Side-chain replacements in a nanobody against an ArsR family transcriptional regulator

The nanobody covered a patch of an ArsR family transcriptional regulator where helices met strands and loops, a surface of aliphatic and aromatic side chains mixed with small polar and acidic ones. All structures and outcomes here came from computation, and none was measured in an experiment.

Target sequence: MIVVPDKTMKLKYSIIGAGSRILKELDTPQTVSSLWEKVRHSDEVGTFDKYVLILDFLYALGLIEFKEGLLKKVNKNDKEGQMR

Starting nanobody: EVQLVESGGGLVQPGGSLRLSCAASGFTISSATMAWFRQAPGKEREFVAESGTGRSPYYGASVVGRFTMSRDDSKNTVYLQMNSLRAEDTAVYYCAALKPRPGTLFTLYWGQGTLVTVSS

Structure prediction before any mutation:
Amino acid sequence: MIVVPDKTMKLKYSIIGAGSRILKELDTPQTVSSLWEKVRHSDEVGTFDKYVLILDFLYALGLIEFKEGLLKKVNKNDKEGQMR
Amino acid sequence: EVQLVESGGGLVQPGGSLRLSCAASGFTISSATMAWFRQAPGKEREFVAESGTGRSPYYGASVVGRFTMSRDDSKNTVYLQMNSLRAEDTAVYYCAALKPRPGTLFTLYWGQGTLVTVSS
């Protein structure tokens, strides 16, 4: 658990909120850039660098995957146990 | 070590054309998603074009129909052909690579950028 000064808490909160928005827009498999164009105007996503950080966070949680150049949601039954 | 080196930037008149190159080293571009971004003064980086393995390039709305991205795997280089240039295309253009890695989604690499100035 990372509980540090306000700056870190704001970043963690923003990543969780932005992650939910990204998952909502990832309704079909699509390229990193296509999804970026859908979410880049969100205040919580901000920059492309932050967007990539959020994608890594979602991947670490087992919620998305990147295969053959496409991002896609992980169905909970299809990827159970890949969170190592 | 992964490196991306952009070249081809310069001063050009509105309506003109430029071709940008991005030479990659330390990895094979066929194993990565390659992209172009740009950053105008005082703005955040804007997506320009993406080329993934086995897929047609994808373009940002502001450049679709005017810019063409291509790859030359034998030279490990990607290109951005920019036609019908406008003043609003003035920016530093960056090459980017999204290289898949075990244990993470991918690693993002940026080049140093090349300046394109469109001015009459």
């Amino acid at each position: 658990m990372i509980v540090v000064p306000d700056k870190t808490m704001k970043l963690k909160y923003s990543i969780i909120g932005a992650g939910s928005r990204i998952l909502k827009e990832l309704d079909t498999p699509q390229t990193v850039s296509s999804l970026w164009e859908k979410v880049r105007h969100s205040d919580e996503v901000g920059t492309f660098d932050k967007y990539v950080l959020i994608l890594d966070f979602l991947y670490a949680l087992g919620l998305i995957e990147f295969k053959e150049g496409l991002l896609k949601k992980v169905n909970k039954n299809d990827k159970e146990g890949q969170m190592r | 070590e992964v490196q991306l080196v952009e070249s081809g930037g310069g001063l050009v008149q509105p309506g003109g054309s430029l071709r940008l190159s991005c030479a990659a080293s330390g990895f094979t571009i066929s194993s990565a998603t390659m992209a172009w971004f740009r950053q105008a003064p005082g703005k955040e980086r804007e997506f320009v074009a993406e080329s993934g393995t086995g897929r047609s390039p994808y373009y940002g709305a502001s450049v679709v129909g005017r810019f063409t991205m291509s790859r030359d795997d034998s030279k490990n280089t990607v290109y951005l052909q920019m036609n019908s240039l406008r003043a609003e295309d003035t920016a530093v253009y960056y090459c980017a690579a999204l290289k898949p890695r075990p244990g993470t989604l991918f690693t993002l690499y940026w080049g140093q950028g090349t300046l394109v100035t469109v001015s009459s």

Numbering runs sequentially along each chain, without an antibody scheme. In the starting model, the nanobody's CDR3 lay across target Val32, Phe48, Val52, Leu55, Tyr59 and Phe66. CDR2 met the target around Ser33 and Leu70, and framework residues reached target Trp36, Glu37, Phe48 and Asp49. Every replacement was made in the nanobody, and each mutant was compared with the reference, the best design up to that point.

L105K decreased predicted affinity. Leu105 in CDR3 had packed against target Leu55, Tyr59, Glu65, Phe66 and Leu71, and with lysine the complex could not be modelled reliably. A charge was probably costly in such hydrophobic surroundings.

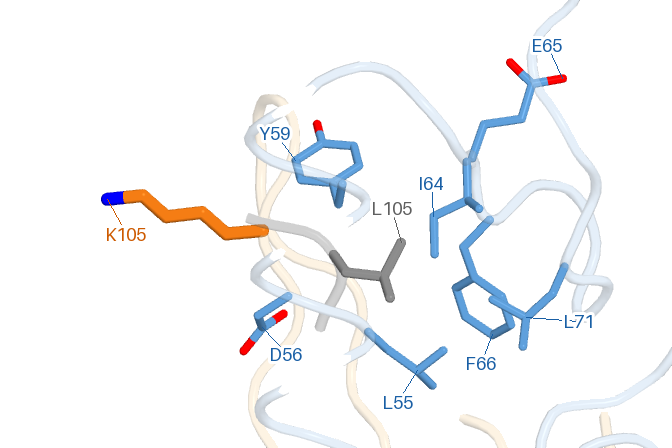
L105K overlaid on the reference pose, with the old side chain in gray, the new one in orange and target residues, including Leu55, Tyr59 and Phe66, in blue. Throughout, dashed lines are the polar contacts of just the one model drawn; the text follows the consensus of the predictions, so the two can differ.

G103Y was predicted to be harmless, with no gain either. Gly103 in CDR3 only grazed target Tyr59, and the much larger tyrosine did no more, so its ring apparently found nothing to pack against.

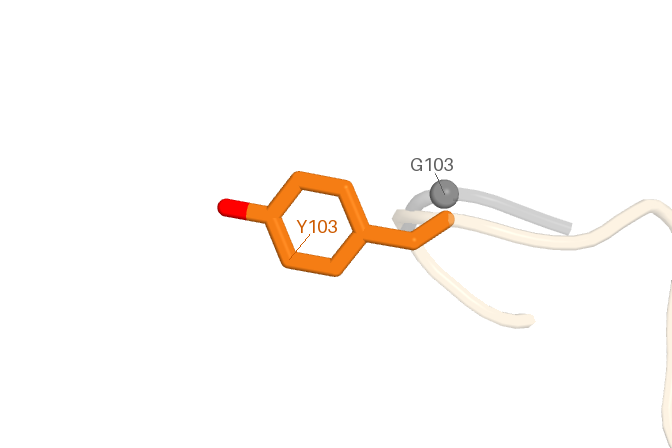
G103Y, with no target residue near enough to be drawn.

With F106H, predicted affinity decreased. The ring of CDR3 Phe106 had rested on target Val32, Val52, Leu55 and Phe66, whereas the mutant had no dependable pose. Histidine is also aromatic, but its polar nitrogens likely suited this nonpolar patch poorly.

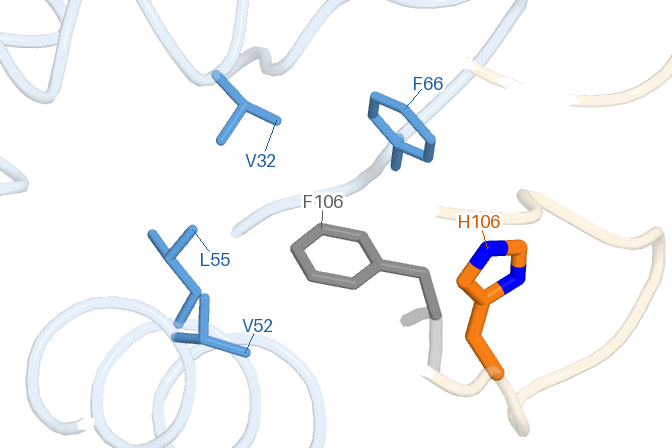
F106H overlaid on the reference pose, beside target Val32, Val52, Leu55 and Phe66.

L105E was predicted to be harmful. Like lysine, glutamate left the binding mode uncertain. Since both charges fared badly, the likely problem was the loss of leucine's hydrophobic fit against target Leu55, Tyr59 and Phe66.

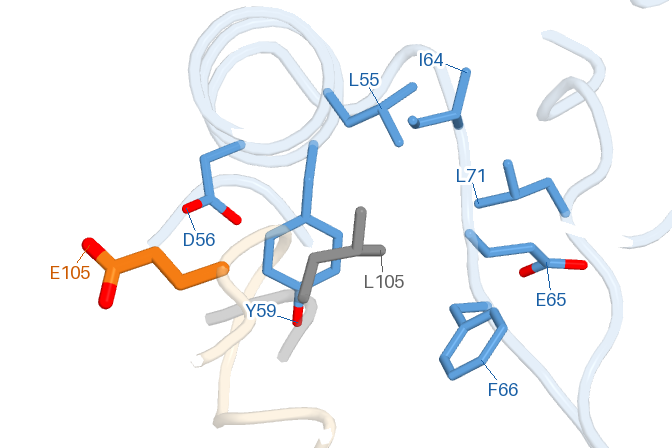
L105E overlaid on the reference pose, near target Leu55, Tyr59, Phe66 and Leu71.

R55Q+L108V left predicted affinity about the same. In CDR2, Gln55 kept the contact with target Leu70 but lost arginine's hydrogen bond to the backbone of target Glu68. In CDR3, Val108 still met target Val52 but no longer reached Phe48. These lost contacts seemed dispensable, and the reference stayed unchanged.

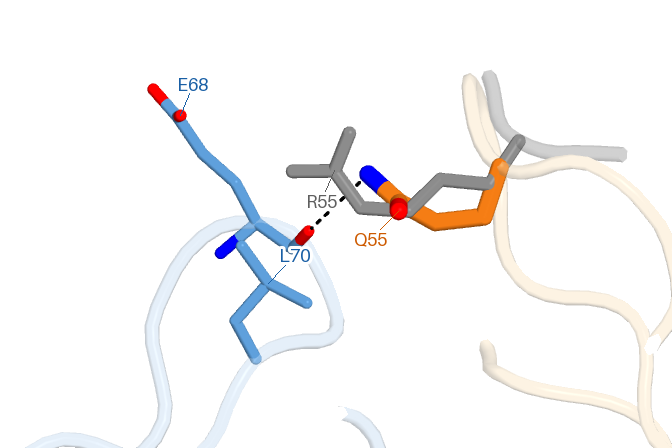
R55Q with target Glu68 and Leu70.

F106N lowered predicted affinity. No reliable pose emerged once the phenyl ring against target Val32, Val52, Leu55 and Phe66 gave way to a small amide. Together with the histidine mutant, this suggested a need for nonpolar bulk.

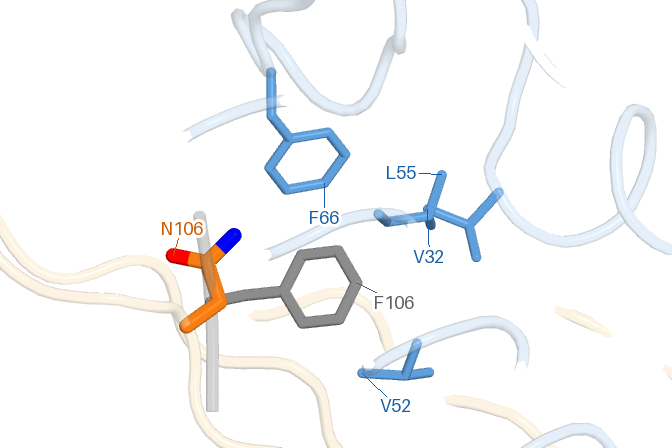
F106N overlaid on the reference pose, among target Val32, Val52, Leu55 and Phe66.

T104I+L108G was predicted to be harmful. In CDR3, Thr104 had only brushed target Tyr59, while Leu108 had packed on target Phe48 and Val52. The mutant could not be placed with confidence. Glycine removes a side chain and loosens the backbone, a plausible cause, though this pair could not separate the two replacements.

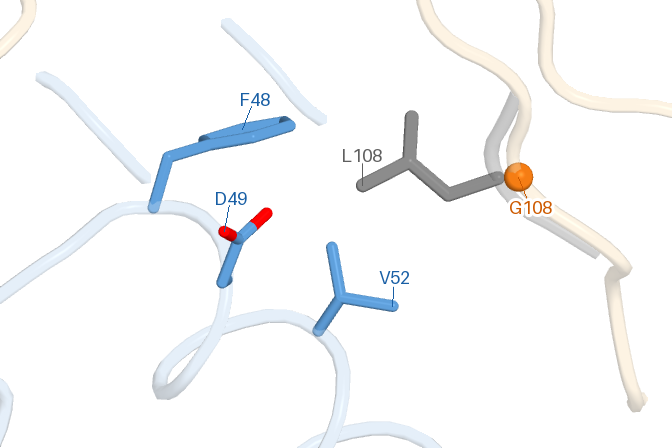
L108G overlaid on the reference pose, next to target Phe48, Asp49 and Val52.

T33I increased predicted affinity, and this mutant became the reference. Thr33 in CDR1 had scarcely reached target Phe66 and Gly69, but isoleucine packed on target Val32 and Phe66. Exchanging a hydroxyl for an ethyl group probably extended the hydrophobic core of the interface.

CDR3 contacts shifted too. Nanobody Leu98 traded target Val32 for Phe48 and Val52, and nanobody Leu105 lost target Glu65. Nanobody Phe106 lost target Val52 but gained a backbone hydrogen bond to target Asp56.

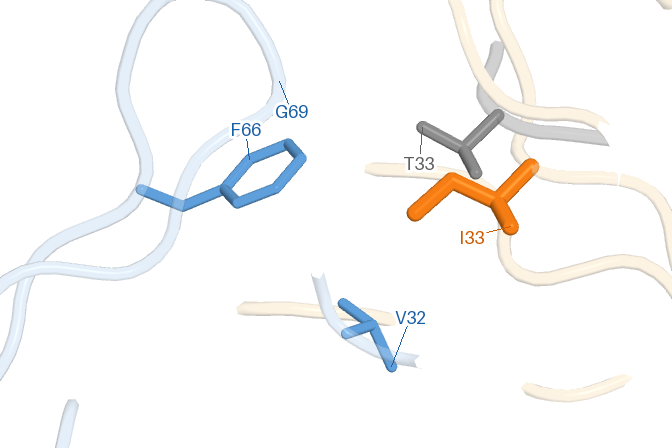
T33I with target Val32, Phe66 and Gly69.

Y58A+K99E was predicted to be helpful, and both replacements joined T33I in the reference. Tyr58 in CDR2 had lain against target Ser33, Ser34 and Glu37, while alanine made only faint contact with Ser33. At CDR3 position 99, neither lysine nor glutamate touched the target consistently. The contacts did not explain the gain, and neither replacement could be credited alone.

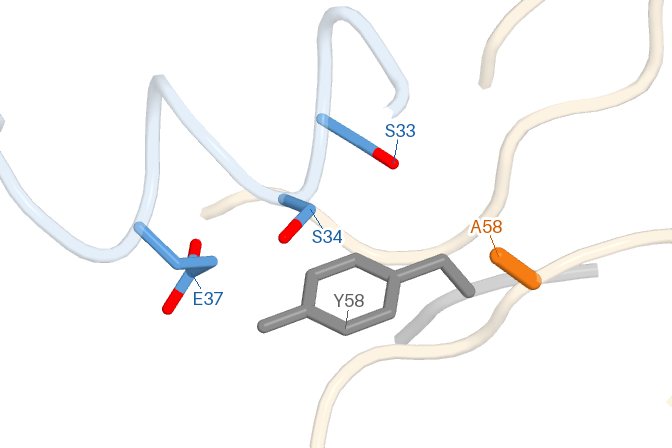
Y58A with target Ser33, Ser34 and Glu37.

E50R caused a large decrease in predicted affinity. Glu50 in CDR2 had hydrogen-bonded to both the side chain and the backbone of target Ser33, and the arginine mutant had no trustworthy pose. A carboxylate can accept bonds from a hydroxyl and a backbone amide, a role that the longer, positive arginine presumably could not fill.

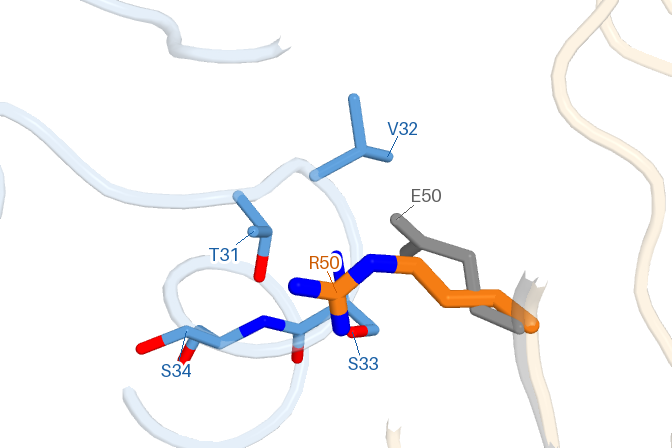
E50R overlaid on the reference pose, near target Thr31, Val32, Ser33 and Ser34.

L105I+F106M was predicted to be very harmful. In the reference, nanobody Leu105 packed on target Leu55, Asp56, Tyr59 and Phe66, nanobody Phe106 packed on target Val32 and Phe66, and both backbones bonded to Asp56. The mutant's placement was uncertain although both new residues were hydrophobic. Shape therefore seemed to matter, but the loss could have come from isoleucine's earlier branching, the missing ring or both.

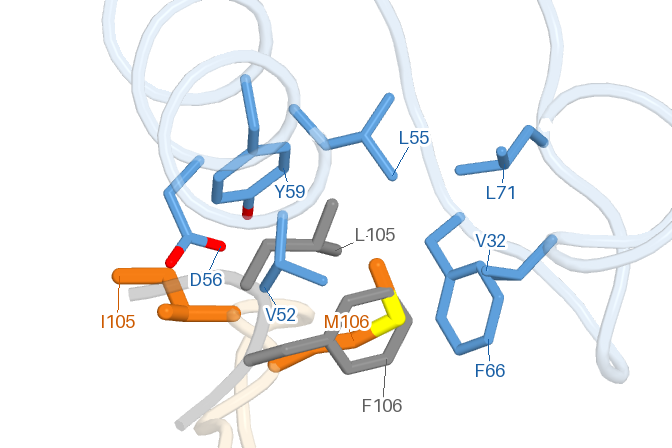
L105I+F106M with target residues including Val32, Leu55, Asp56, Tyr59 and Phe66.

Predicted affinity decreased sharply with L105Y. No convincing pose replaced the one in which leucine had nestled against target Leu55, Asp56, Tyr59 and Phe66. Tyrosine may have been too long and rigid for the space, and may have disturbed the backbone bond to Asp56.

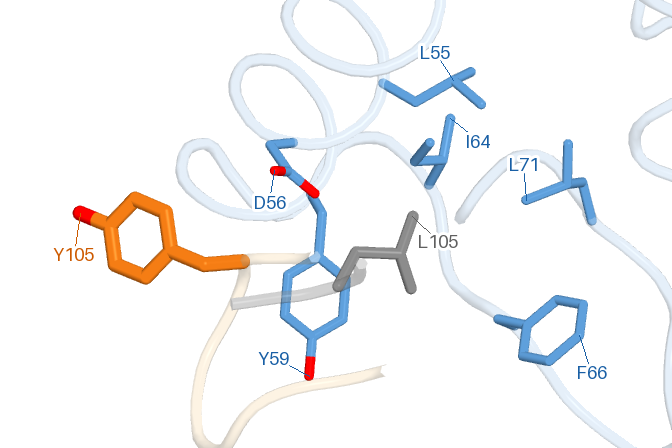
L105Y overlaid on the reference pose, near target Leu55, Asp56, Tyr59 and Phe66.

G52Y increased predicted affinity and was carried into the reference. Gly52 in CDR2 had made no steady contact, whereas tyrosine packed on target Phe66, Glu68 and Gly69. Unlike the tyrosine at nanobody position 103, this one had a surface within reach, and its broad ring probably filled a gap beside the target's loop.

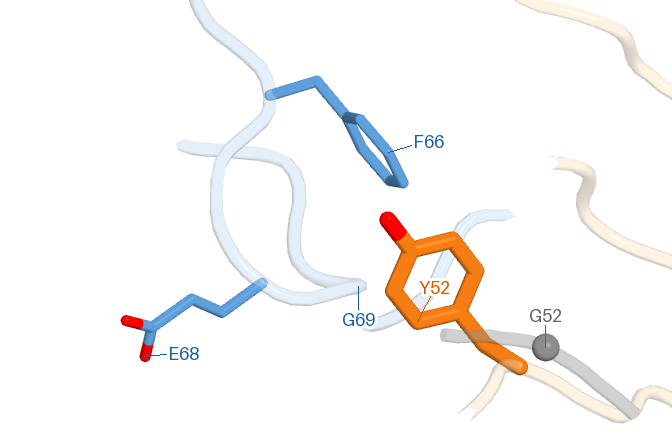
G52Y with target Phe66, Glu68 and Gly69.

T104I alone was predicted to be harmless but no improvement, and was not kept. Nanobody Thr104 by then hydrogen-bonded to target Asp56, while isoleucine only skimmed Asp56 and Tyr59. Framework Phe47 also lost its contact with target Glu37. The threonine's bond appeared optional, which pointed to L108G in the earlier pair, although the reference had since changed.

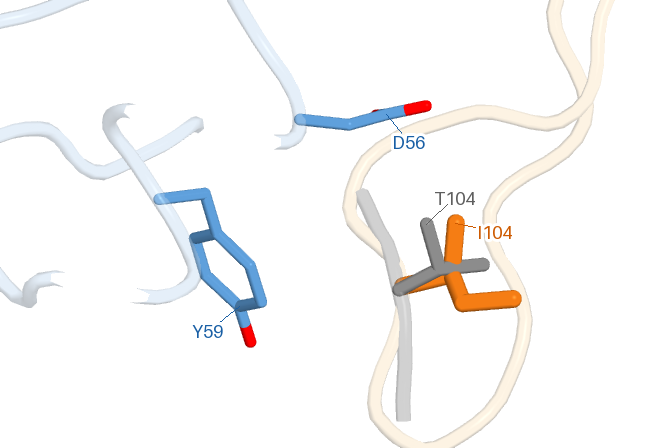
T104I with target Asp56 and Tyr59.

A58Y+T104I made little difference to predicted affinity, so the reference stood. The restored nanobody Tyr58 packed on target Ser33 and Ser34, and Ile104 again gave up the hydrogen bond to target Asp56. As T104I alone had been neutral, position 58 seemed to accept either side chain here. This hinted at a role for K99E in the earlier gain, without establishing it.

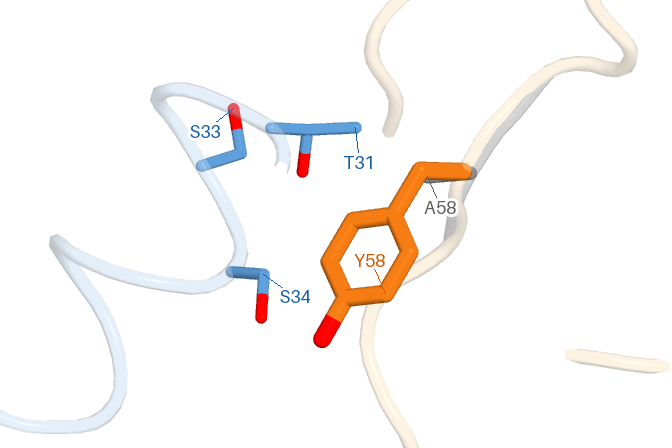
A58Y with target Thr31, Ser33 and Ser34.

For R101G, predicted affinity was essentially unchanged, and arginine was retained. Neither residue at this CDR3 position made lasting contact with the target, which likely explained why losing a long, charged side chain mattered so little.

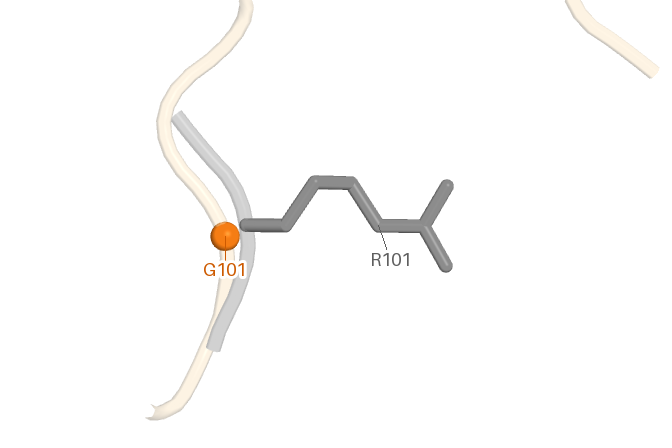
R101G, with no target residue close enough to show.

L98E was predicted to be harmful. Leu98 in CDR3 had packed on target Val32 and Phe48, and glutamate kept only Phe48. The mutant probably paid both for the lost packing and for bringing a carboxylate against nonpolar side chains.

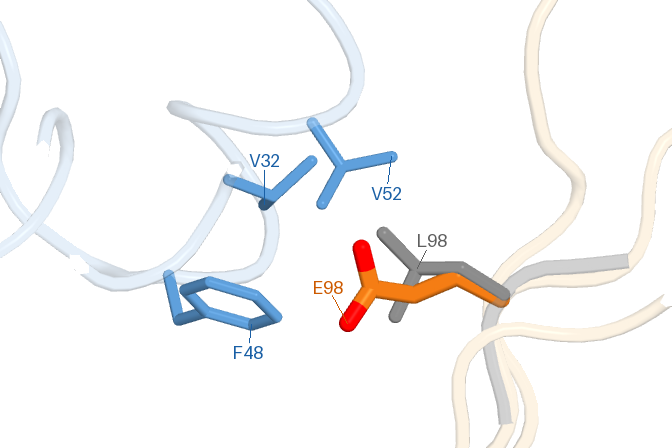
L98E with target Val32, Phe48 and Val52.

Y52L decreased predicted affinity. Where nanobody Tyr52 had covered target Phe66, Glu68 and Gly69, leucine met only Gly69, and nanobody Leu98 also lost target Val32. With glycine and leucine both inferior, the reach and flat face of the ring seemed to count for more than hydrophobicity alone.

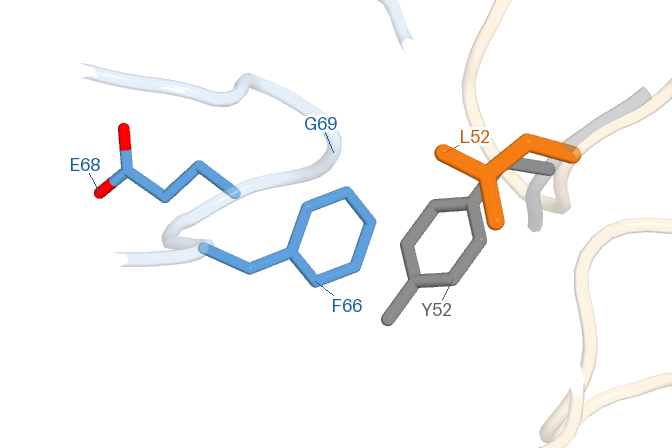
Y52L with target Phe66, Glu68 and Gly69.

The best design overall carried T33I+G52Y+Y58A+K99E. Its predicted affinity was far higher than that of the starting nanobody, and its interface was modelled with confidence.

Final nanobody: EVQLVESGGGLVQPGGSLRLSCAASGFTISSAIMAWFRQAPGKEREFVAESYTGRSPAYGASVVGRFTMSRDDSKNTVYLQMNSLRAEDTAVYYCAALEPRPGTLFTLYWGQGTLVTVSS

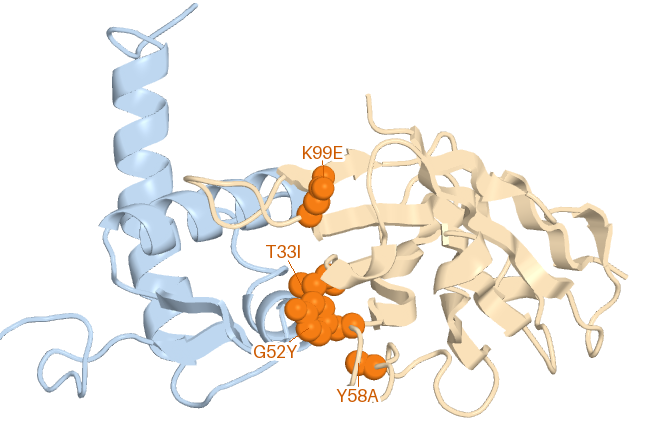
The final complex, with the target in pale blue, the nanobody in pale orange and the side chains that differ from the start as orange spheres.

The predictions favored a closely fitted hydrophobic core. They preferred nanobody Leu105 against target Leu55 and Tyr59, Phe106 against target Val32, Leu55 and Phe66, and Leu98 against target Val32 and Phe48. Nanobody Ile33 and the aromatic Tyr52 extended this packing around target Phe66. Nanobody position 108, over target Val52, appeared to need an aliphatic side chain, though that evidence came only from paired replacements.

Among polar contacts, the predictions favored nanobody Glu50 bonded to target Ser33, and the best model held the backbone of nanobody residues 105 and 106 against target Asp56. Framework Phe37, Phe47 and Trp110 also touched the target but were never varied. Nanobody positions 55, 58, 101, 103 and 104 tolerated the replacements tried. The changes to avoid, by these predictions, were charge at nanobody positions 98 and 105, tyrosine at 105, polar residues at 106, combined reshaping of 105 and 106, arginine at 50, loss of the ring at 52 and probably glycine at 108.